Reshaping a minibinder against an alpha/beta hydrolase

The starting design was a 65-residue, three-helix minibinder set against an alpha/beta hydrolase from a Chloroflexota bacterium. Nothing was measured: all structures and effects on binding were computed predictions.

Target sequence: MLTDTSEITLVTEAKVAAKHWTPASENGAPRNAPLLLVSDESENSQWSRFADDASGSGDVYAVWDVSPYTLVQTIWAIGEPASVVAHGKNAGDIALLAAKMAKGAVRALALVDYGLDEGDSPPFDNTICPLVLIRGRQSEIADHQQVVSARSALGAKCKLVELENCGNRAAEACPQDFAATVDWFLRAESD

Starting binder: NITEEDKEKDEKAVKEFINLLKKIKENGANIKLGLQLKKKFSQIKNPELKEEVKEELEDVLESLL

Structure prediction before any mutation:
């Protein structure tokens, strides 16, 4: 798999810095939808091991300096609907807003370490795409109660997956279990 | 500098951009329409008009919430 630092040029001619893992195209079989990884940290390496594996089946992009508006335009620039994985509360809110703004652009959304304190709400009380909440069981970013609160607020059909022996950055800490979870989720939502 | 012919081309490109935004508002996030927005945006030379249509894009996206 080949990883390149790249820029994605938006409708407005602004540029978004990204990392891009390109799949090895071996046959004419359809590839998986693009996978878009969103986090707050610049040059975020938490995704590298997960993205190396995931890119065997399709393009993977990681972005870190986006708003809901630029995330929508990023998906438009990619040129097809994308599955999104967002790490943390801020990136999760950005992804939820983008999914609402551009229905059909986000095929499915995995929210990692997305928790709500008591009395808080997500940007929406309903989902417009399939959702899964993922946390490492030892995450200090979003504890069990915060993520249960988030699941309750996002809807009873939103699944919650907790990974054993994983801390704050499950894609980095437990890349195999995390990849299996995301793959299971995306295959279940492909129809 | 901007000529009268450039002003007419800008007005046409802005009108077409706004028409694409209307289609997005009516039909949802069609990625093909997003790429067409990019093409029309690049045809606008006046930077103030570029900023105005950028704001319209953001307004349309927000209206889908």
């Amino acid at each position: 798999m080949l990883t390149d630092t790249s820029e994605i040029t938006l409708v407005t001619e602004a540029k978004v810095a990204a990392k891009h893992w390109t799949p090895a195209s071996e046959n004419g079989a359809p590839r998986n939808a693009p996978l878009l990884l969103v986090s707050d940290e610049s040059e975020n390496s938490q995704w590298s091991r997960f993205a190396d594996d995931a890119s065997g089946s399709g393009d993977v992009y990681a972005v870190w300096d986006v708003s809901p508006y630029t995330l929508v335009q990023t998906i438009w620039a990619i040129g097809e609907p994308a599955s999104v994985v967002a790490h943390g509360k801020n990136a999760g809110d950005i992804a939820l807003l983008a999914a609402k703004m551009a229905k059909g652009a986000v095929r499915a959304l995995a929210l990692v370490d997305y928790g709500l304190d008591e009395g808080d709400s997500p940007p929406f009380d309903n989902t417009i795409c399939p959702l899964v909440l993922i946390r490492g069981r030892q995450s200090e970013i979003a504890d069990h109660q915060q993520v249960v609160s988030a699941r309750s607020a996002l809807g009873a059909k939103c699944k919650l997956v907790e990974l054993e022996n994983c801390g704050n950055r499950a894609a980095e800490a437990c890349p195999q279990d995390f990849a299996a979870t995301v793959d299971w989720f995306l295959r279940a939502e492909s129809d | 500098n901007i000529t009268e012919e450039d002003k007419e081309k800008d007005e046409k490109a802005v009108k077409e951009f706004i028409n694409l935004l209307k289609k997005i508002k009516e039909n949802g996030a069609n990625i093909k329409l997003g790429l067409q927005l990019k093409k029309k945006f690049s045809q606008i030379k006046n930077p103030e008009l570029k900023e105005e249509v950028k704001e319209e894009l953001e307004d349309v996206l927000e209206s889908l919430l």

Binder Phe17, Leu37, Lys38, Phe41 and Leu57 surrounded target Val11, while binder Ile31, Leu37, Leu57 and Leu61 met target Trp76. Binder Lys50 formed a salt bridge with target Glu13, and the binder's tail rested on target Met101.

In trial 1, the binder with F41N/E58A/L61V was predicted to fall far short of the start. It could not be placed reliably, so its contacts were unknown. Shrinking Phe41, which had covered target Val11 through Glu13, and Leu61, which had met target Tyr69 and Trp76, may have removed important packing.

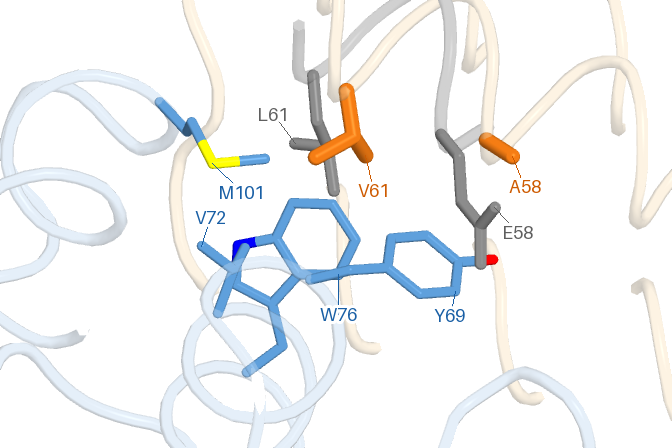
L61V and E58A are shown near target Tyr69 and Trp76, with old side chains gray, new ones orange and target residues blue. Here and below, any dashes link polar atoms that lie close in one sampled model; the text follows the consensus of the predictions, so the two can differ.

In trial 2, the F17Y/K50F change seemed to do little to predicted binding. Tyr17 lost steady contact with target Val11, while Phe50 traded the salt bridge for packing against target Thr12 and Glu13. Gains and losses may have cancelled, and neither change was kept.

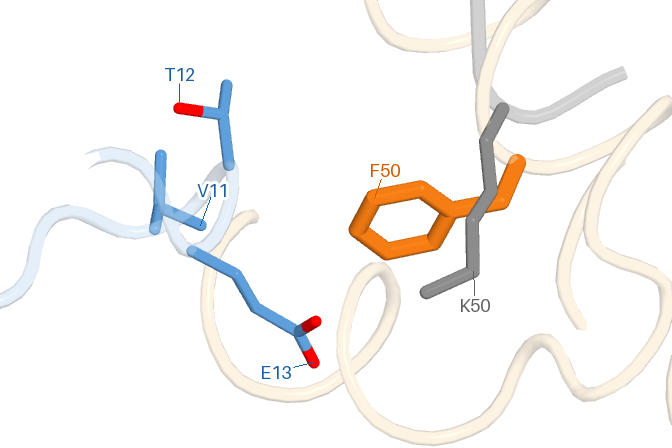
K50F is shown with target Val11, Thr12 and Glu13.

In trial 3, the sequence containing F41Y/L61N was predicted to bind far more loosely than the start. No dependable arrangement emerged. Both changes put polar groups at hydrophobic contact sites, where shedding water may have been costly.

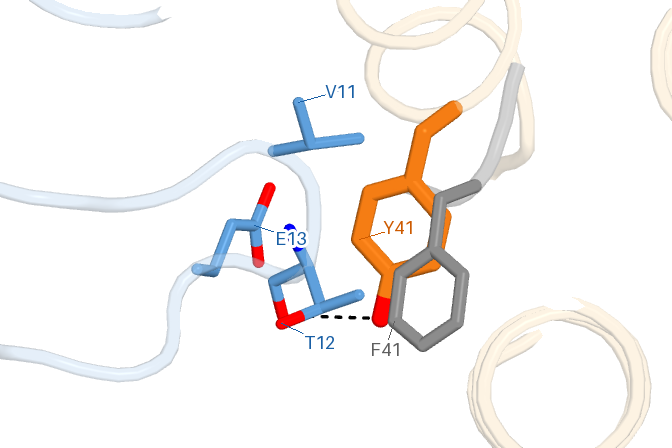
F41Y is shown with target Val11, Thr12 and Glu13.

In trial 4, the binder with K38R/L61M/L64N was predicted to underperform the start. Arg38 kept a hydrogen bond to the backbone of target Thr9, Met61 additionally reached target Val72 and Met101, and Asn64 still met target Met101. These contacts did not explain the decline.

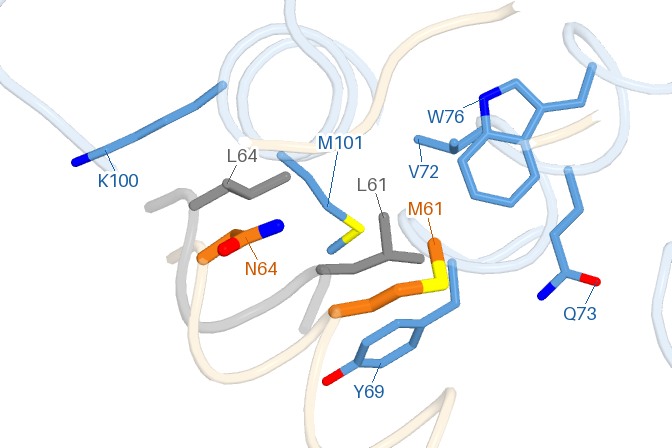
L61M and L64N are shown with target Tyr69, Val72, Trp76 and Met101.

In trial 5, the A29S/F41Q/E58A change seemed to hurt predicted binding. Ser29 lacked alanine's backbone hydrogen bond with target Lys103. Gln41 retained target Val11 but lost Thr12 and Glu13, suggesting that a flexible amide covered this stretch less well than a ring.

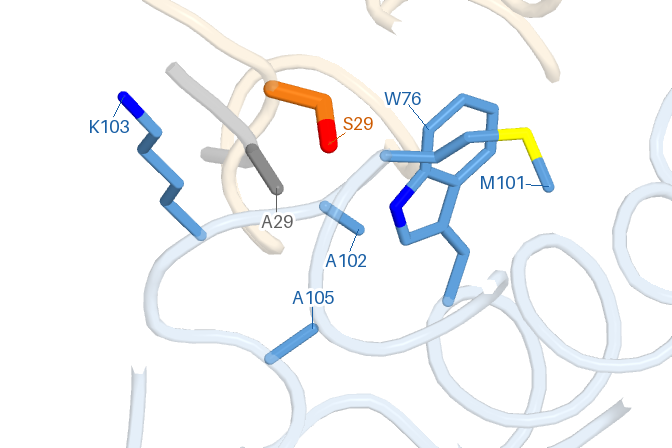
A29S is shown with target Trp76, Ala102 and Lys103.

In trial 6, the sequence containing A29V/L37P was predicted to bind far more loosely than the start. Its placement was uncertain. Proline lacks a backbone amide hydrogen and may have disrupted the second helix where Leu37 had bridged target Val11 and Trp76.

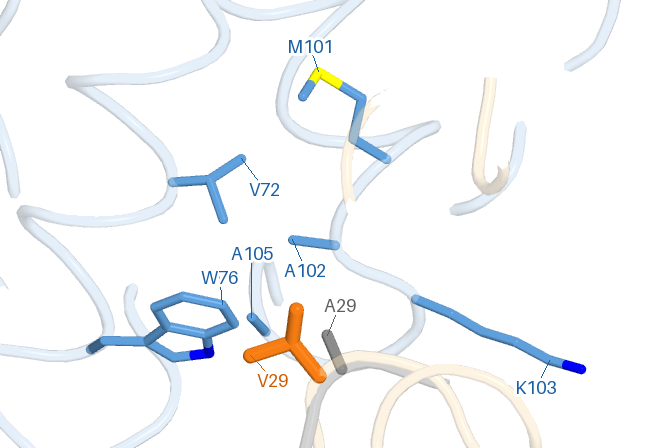
A29V is shown with target Trp76, Met101, Ala102 and Lys103.

In trial 7, the binder with E58Y/L64R was predicted to outbind the start by a wide margin. Glu58 had only grazed target Tyr69, whereas Tyr58 lay against it and hydrogen-bonded to target Gln73, a setting suited to a ring bearing a hydroxyl. Arg64 added a hydrogen bond to the backbone of target Met101. Either change could have contributed, and both entered the best design so far.

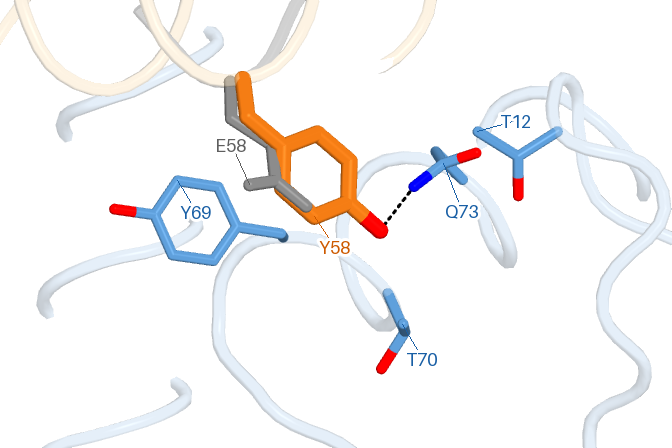
E58Y is shown with target Tyr69 and Gln73.

In trial 8, the G34E/L37E/F41Y change seemed to hurt predicted binding badly. Neither glutamate made steady contact, and positions 37 and 41 both lost target Val11. Charged groups probably suited the hydrophobic surface around target Val11 and Trp76 poorly.

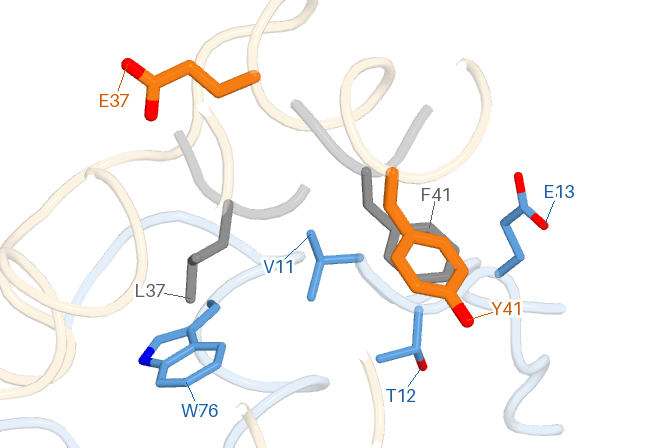
F41Y and L37E are shown with target Val11, Thr12, Glu13 and Trp76.

In trial 9, the sequence containing I24Y/K50H/E62V was predicted to bind more loosely than the best design so far. Tyr24 gained contact with target Trp76 and a hydrogen bond to the backbone of target Met101, but His50 lost the salt bridge and Tyr58 its hydrogen bond. Trial 2 had tolerated losing that bridge, so the cause remained unclear.

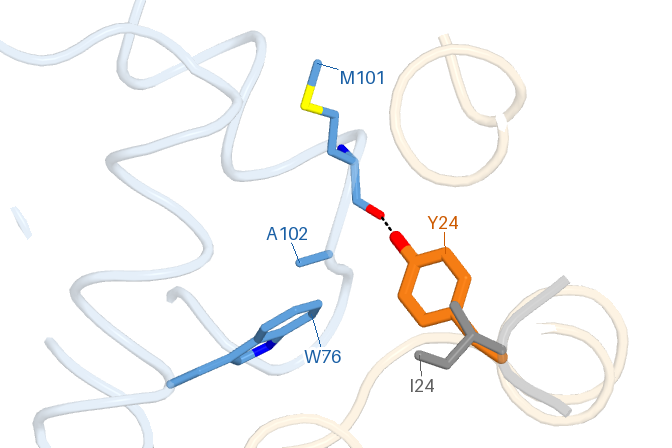
I24Y is shown with target Trp76, Met101 and Ala102.

In trial 10, the binder with S42N/E62D/R64N was predicted to underperform the best design so far. Asp62 gained a hydrogen bond to target Tyr69, and Asn64 preserved arginine's contacts. Apart from binder Leu57 leaving target Val11, the contacts offered little explanation.

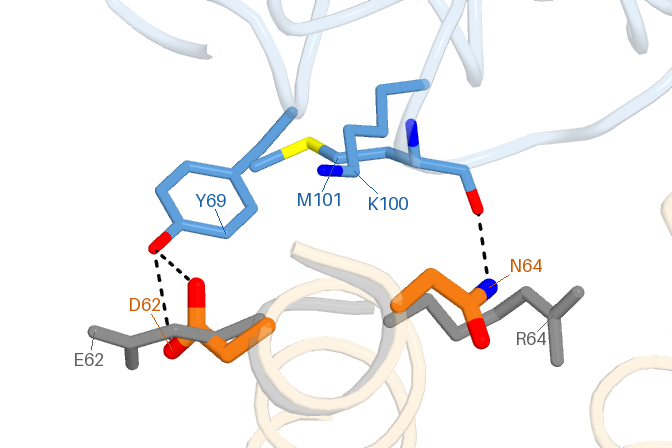
R64N and E62D are shown with target Tyr69, Lys100 and Met101.

In trial 11, the A29G/K54S/E62A change seemed to help predicted binding. Ala62 settled against target Tyr69, which glutamate had only brushed, perhaps because a small nonpolar group suited the ring. Yet Gly29 and Ser54 touched the target less than their predecessors, and Tyr58 lost its hydrogen bond, leaving the gain partly unexplained. All three changes were carried forward.

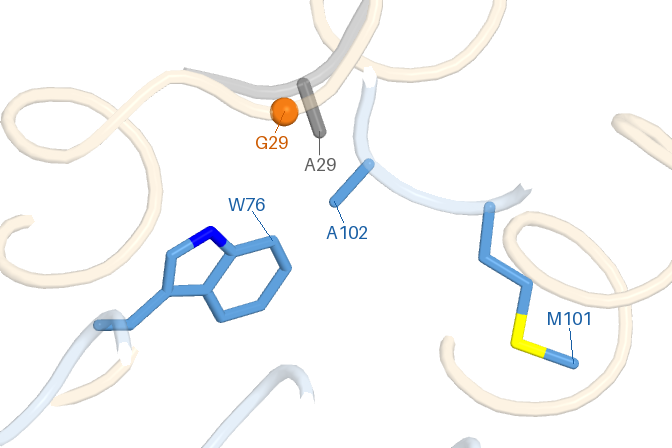
A29G is shown with target Trp76, Met101 and Ala102.

In trial 12, the sequence containing L35E/L57T/Y58F was predicted to bind far more loosely than the best design so far. Phe58 still met target Tyr69, but Thr57 gave up target Val11 and Trp76, and binder Leu61 also left that tryptophan. The shorter, more polar threonine may have opened the hydrophobic centre.

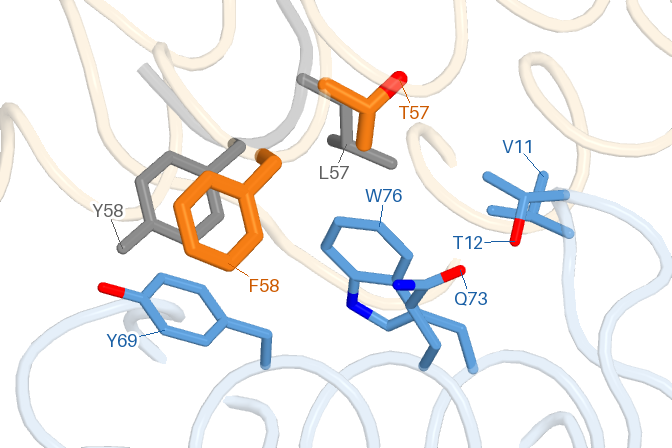
L57T and Y58F are shown with target Val11, Tyr69, Gln73 and Trp76.

In trial 13, the binder with F17M/N30T/G34S was predicted to fall far below the best design so far. Met17 lost target Val11. Ser34 pressed against target Trp76 while binder Leu37 and Ile31 shed contacts, suggesting that glycine had left room for close packing.

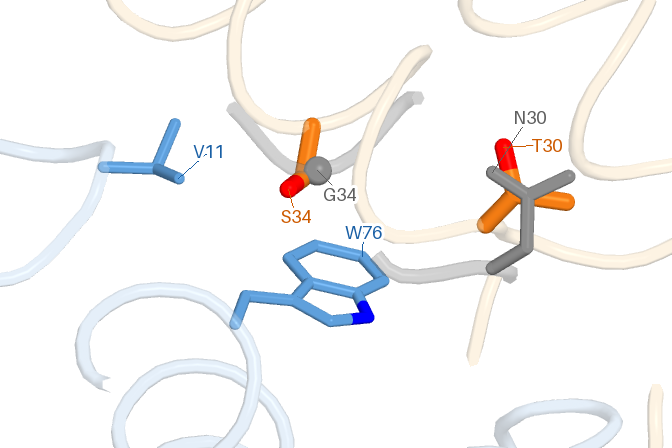
G34S and N30T are shown with target Val11 and Trp76.

In trial 14, the K38R/S54T/R64L change seemed to leave predicted binding about the same. Arg38 bonded to the backbone of target Leu10 instead of Thr9 and formed a salt bridge with target Glu13. Thr54 leaned on target Thr12, while Leu64 gave up arginine's hydrogen bond. These exchanges may have balanced, and none was kept.

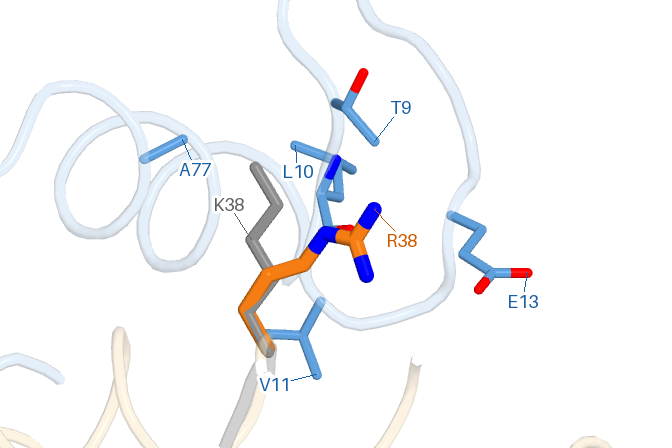
K38R is shown with target Thr9, Leu10, Val11 and Glu13.

In trial 15, the sequence containing I31Q/L35V/L65I was predicted to bind more loosely than the best design so far. Gln31 hydrogen-bonded to the backbones of target Ile75 and Glu80 but lost target Pro81, and Ile65 lost target Lys100. The new bonds may not have repaid the cost of burying an amide.

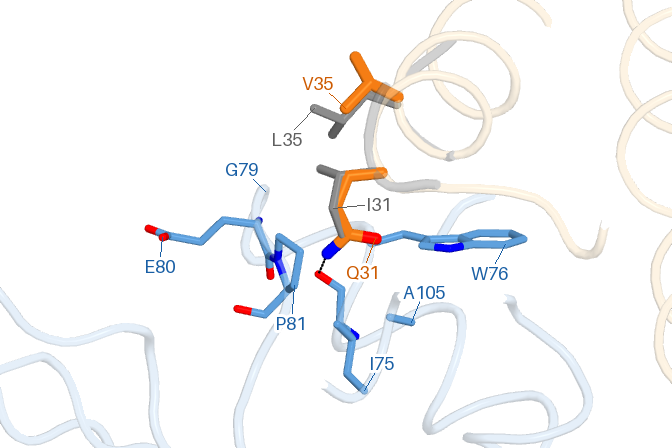
I31Q and L35V are shown with target Ile75, Trp76, Glu80 and Pro81.

In trial 16, the binder with K38Y/Y58R/L65E was predicted to trail the best design so far by a wide margin. It had no trustworthy placement. Possible causes included removing lysine's bond to target Thr9, losing the ring beside target Tyr69, and placing a charge near target Leu97 and Met101.

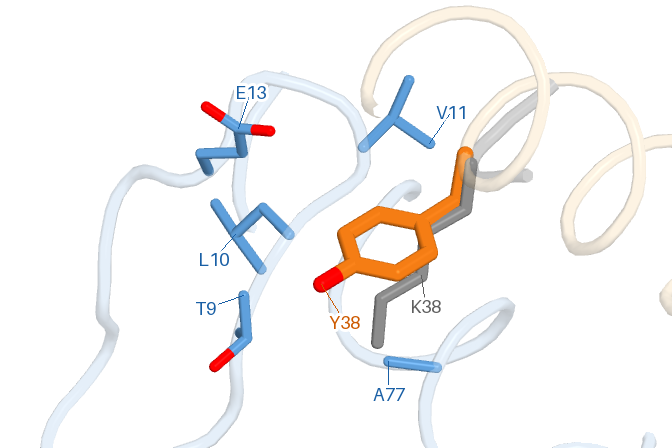
K38Y is shown laid onto the earlier design's pose, with target Thr9, Val11 and Glu13.

In trial 17, the E11A/N30T/R64L change seemed to help predicted binding. The backbones of binder Thr30 and Gly29 gained hydrogen bonds to target Trp76, Gly29 also bonded to the backbone of target Met101, and Tyr58 regained target Gln73. Leu64 lost arginine's hydrogen bond but stayed against target Met101, while binder position 11 still made no steady contact. A better-seated loop may explain the gain, though no change was isolated. All three were kept.

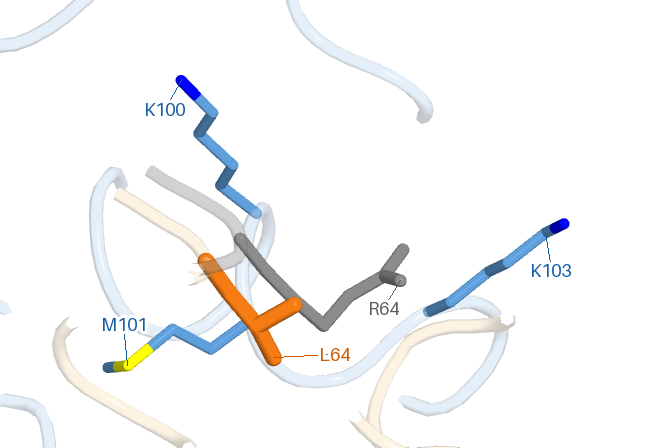
R64L is shown with target Lys100, Met101 and Lys103.

Trial 17 gave the best design overall, differing from the start by E11A/A29G/N30T/K54S/E58Y/E62A. It had a confidently modelled interface and far better predicted binding than the start.

Final binder: NITEEDKEKDAKAVKEFINLLKKIKENGGTIKLGLQLKKKFSQIKNPELKEEVSEELYDVLASLL

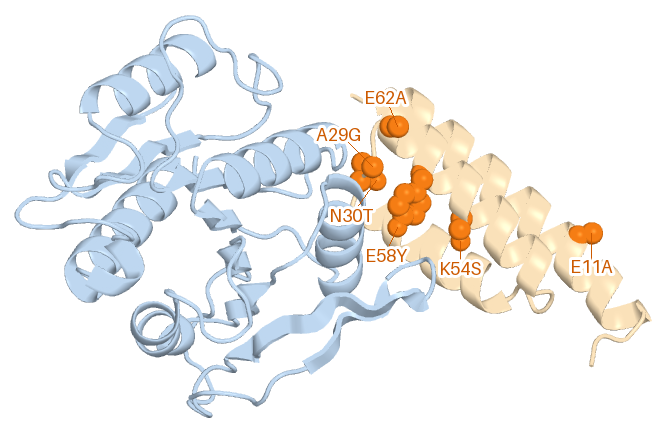
The final complex is shown with the target pale blue, the binder pale orange and side chains that differ from the start as orange spheres.

The predictions favored a hydrophobic centre over target Val11 and Trp76, built from phenylalanines at binder positions 17 and 41, isoleucine at 31, and leucines at 37, 57 and 61. Around it, they favored binder Tyr58 and a small Ala62 beside target Tyr69, a Gly29–Thr30 loop offering backbone hydrogen bonds, and Leu65 against target Leu97 and Met101. There seemed to be latitude for tyrosine at binder position 17, lysine or arginine at 38, lysine or phenylalanine at 50, and leucine or arginine at 64. Because changes always came in groups, each preference remained an inference. The predictions disfavored designs that put proline in the second helix, enlarged binder Gly34, or placed polar or charged side chains at binder positions 31, 37, 41, 57 and 61.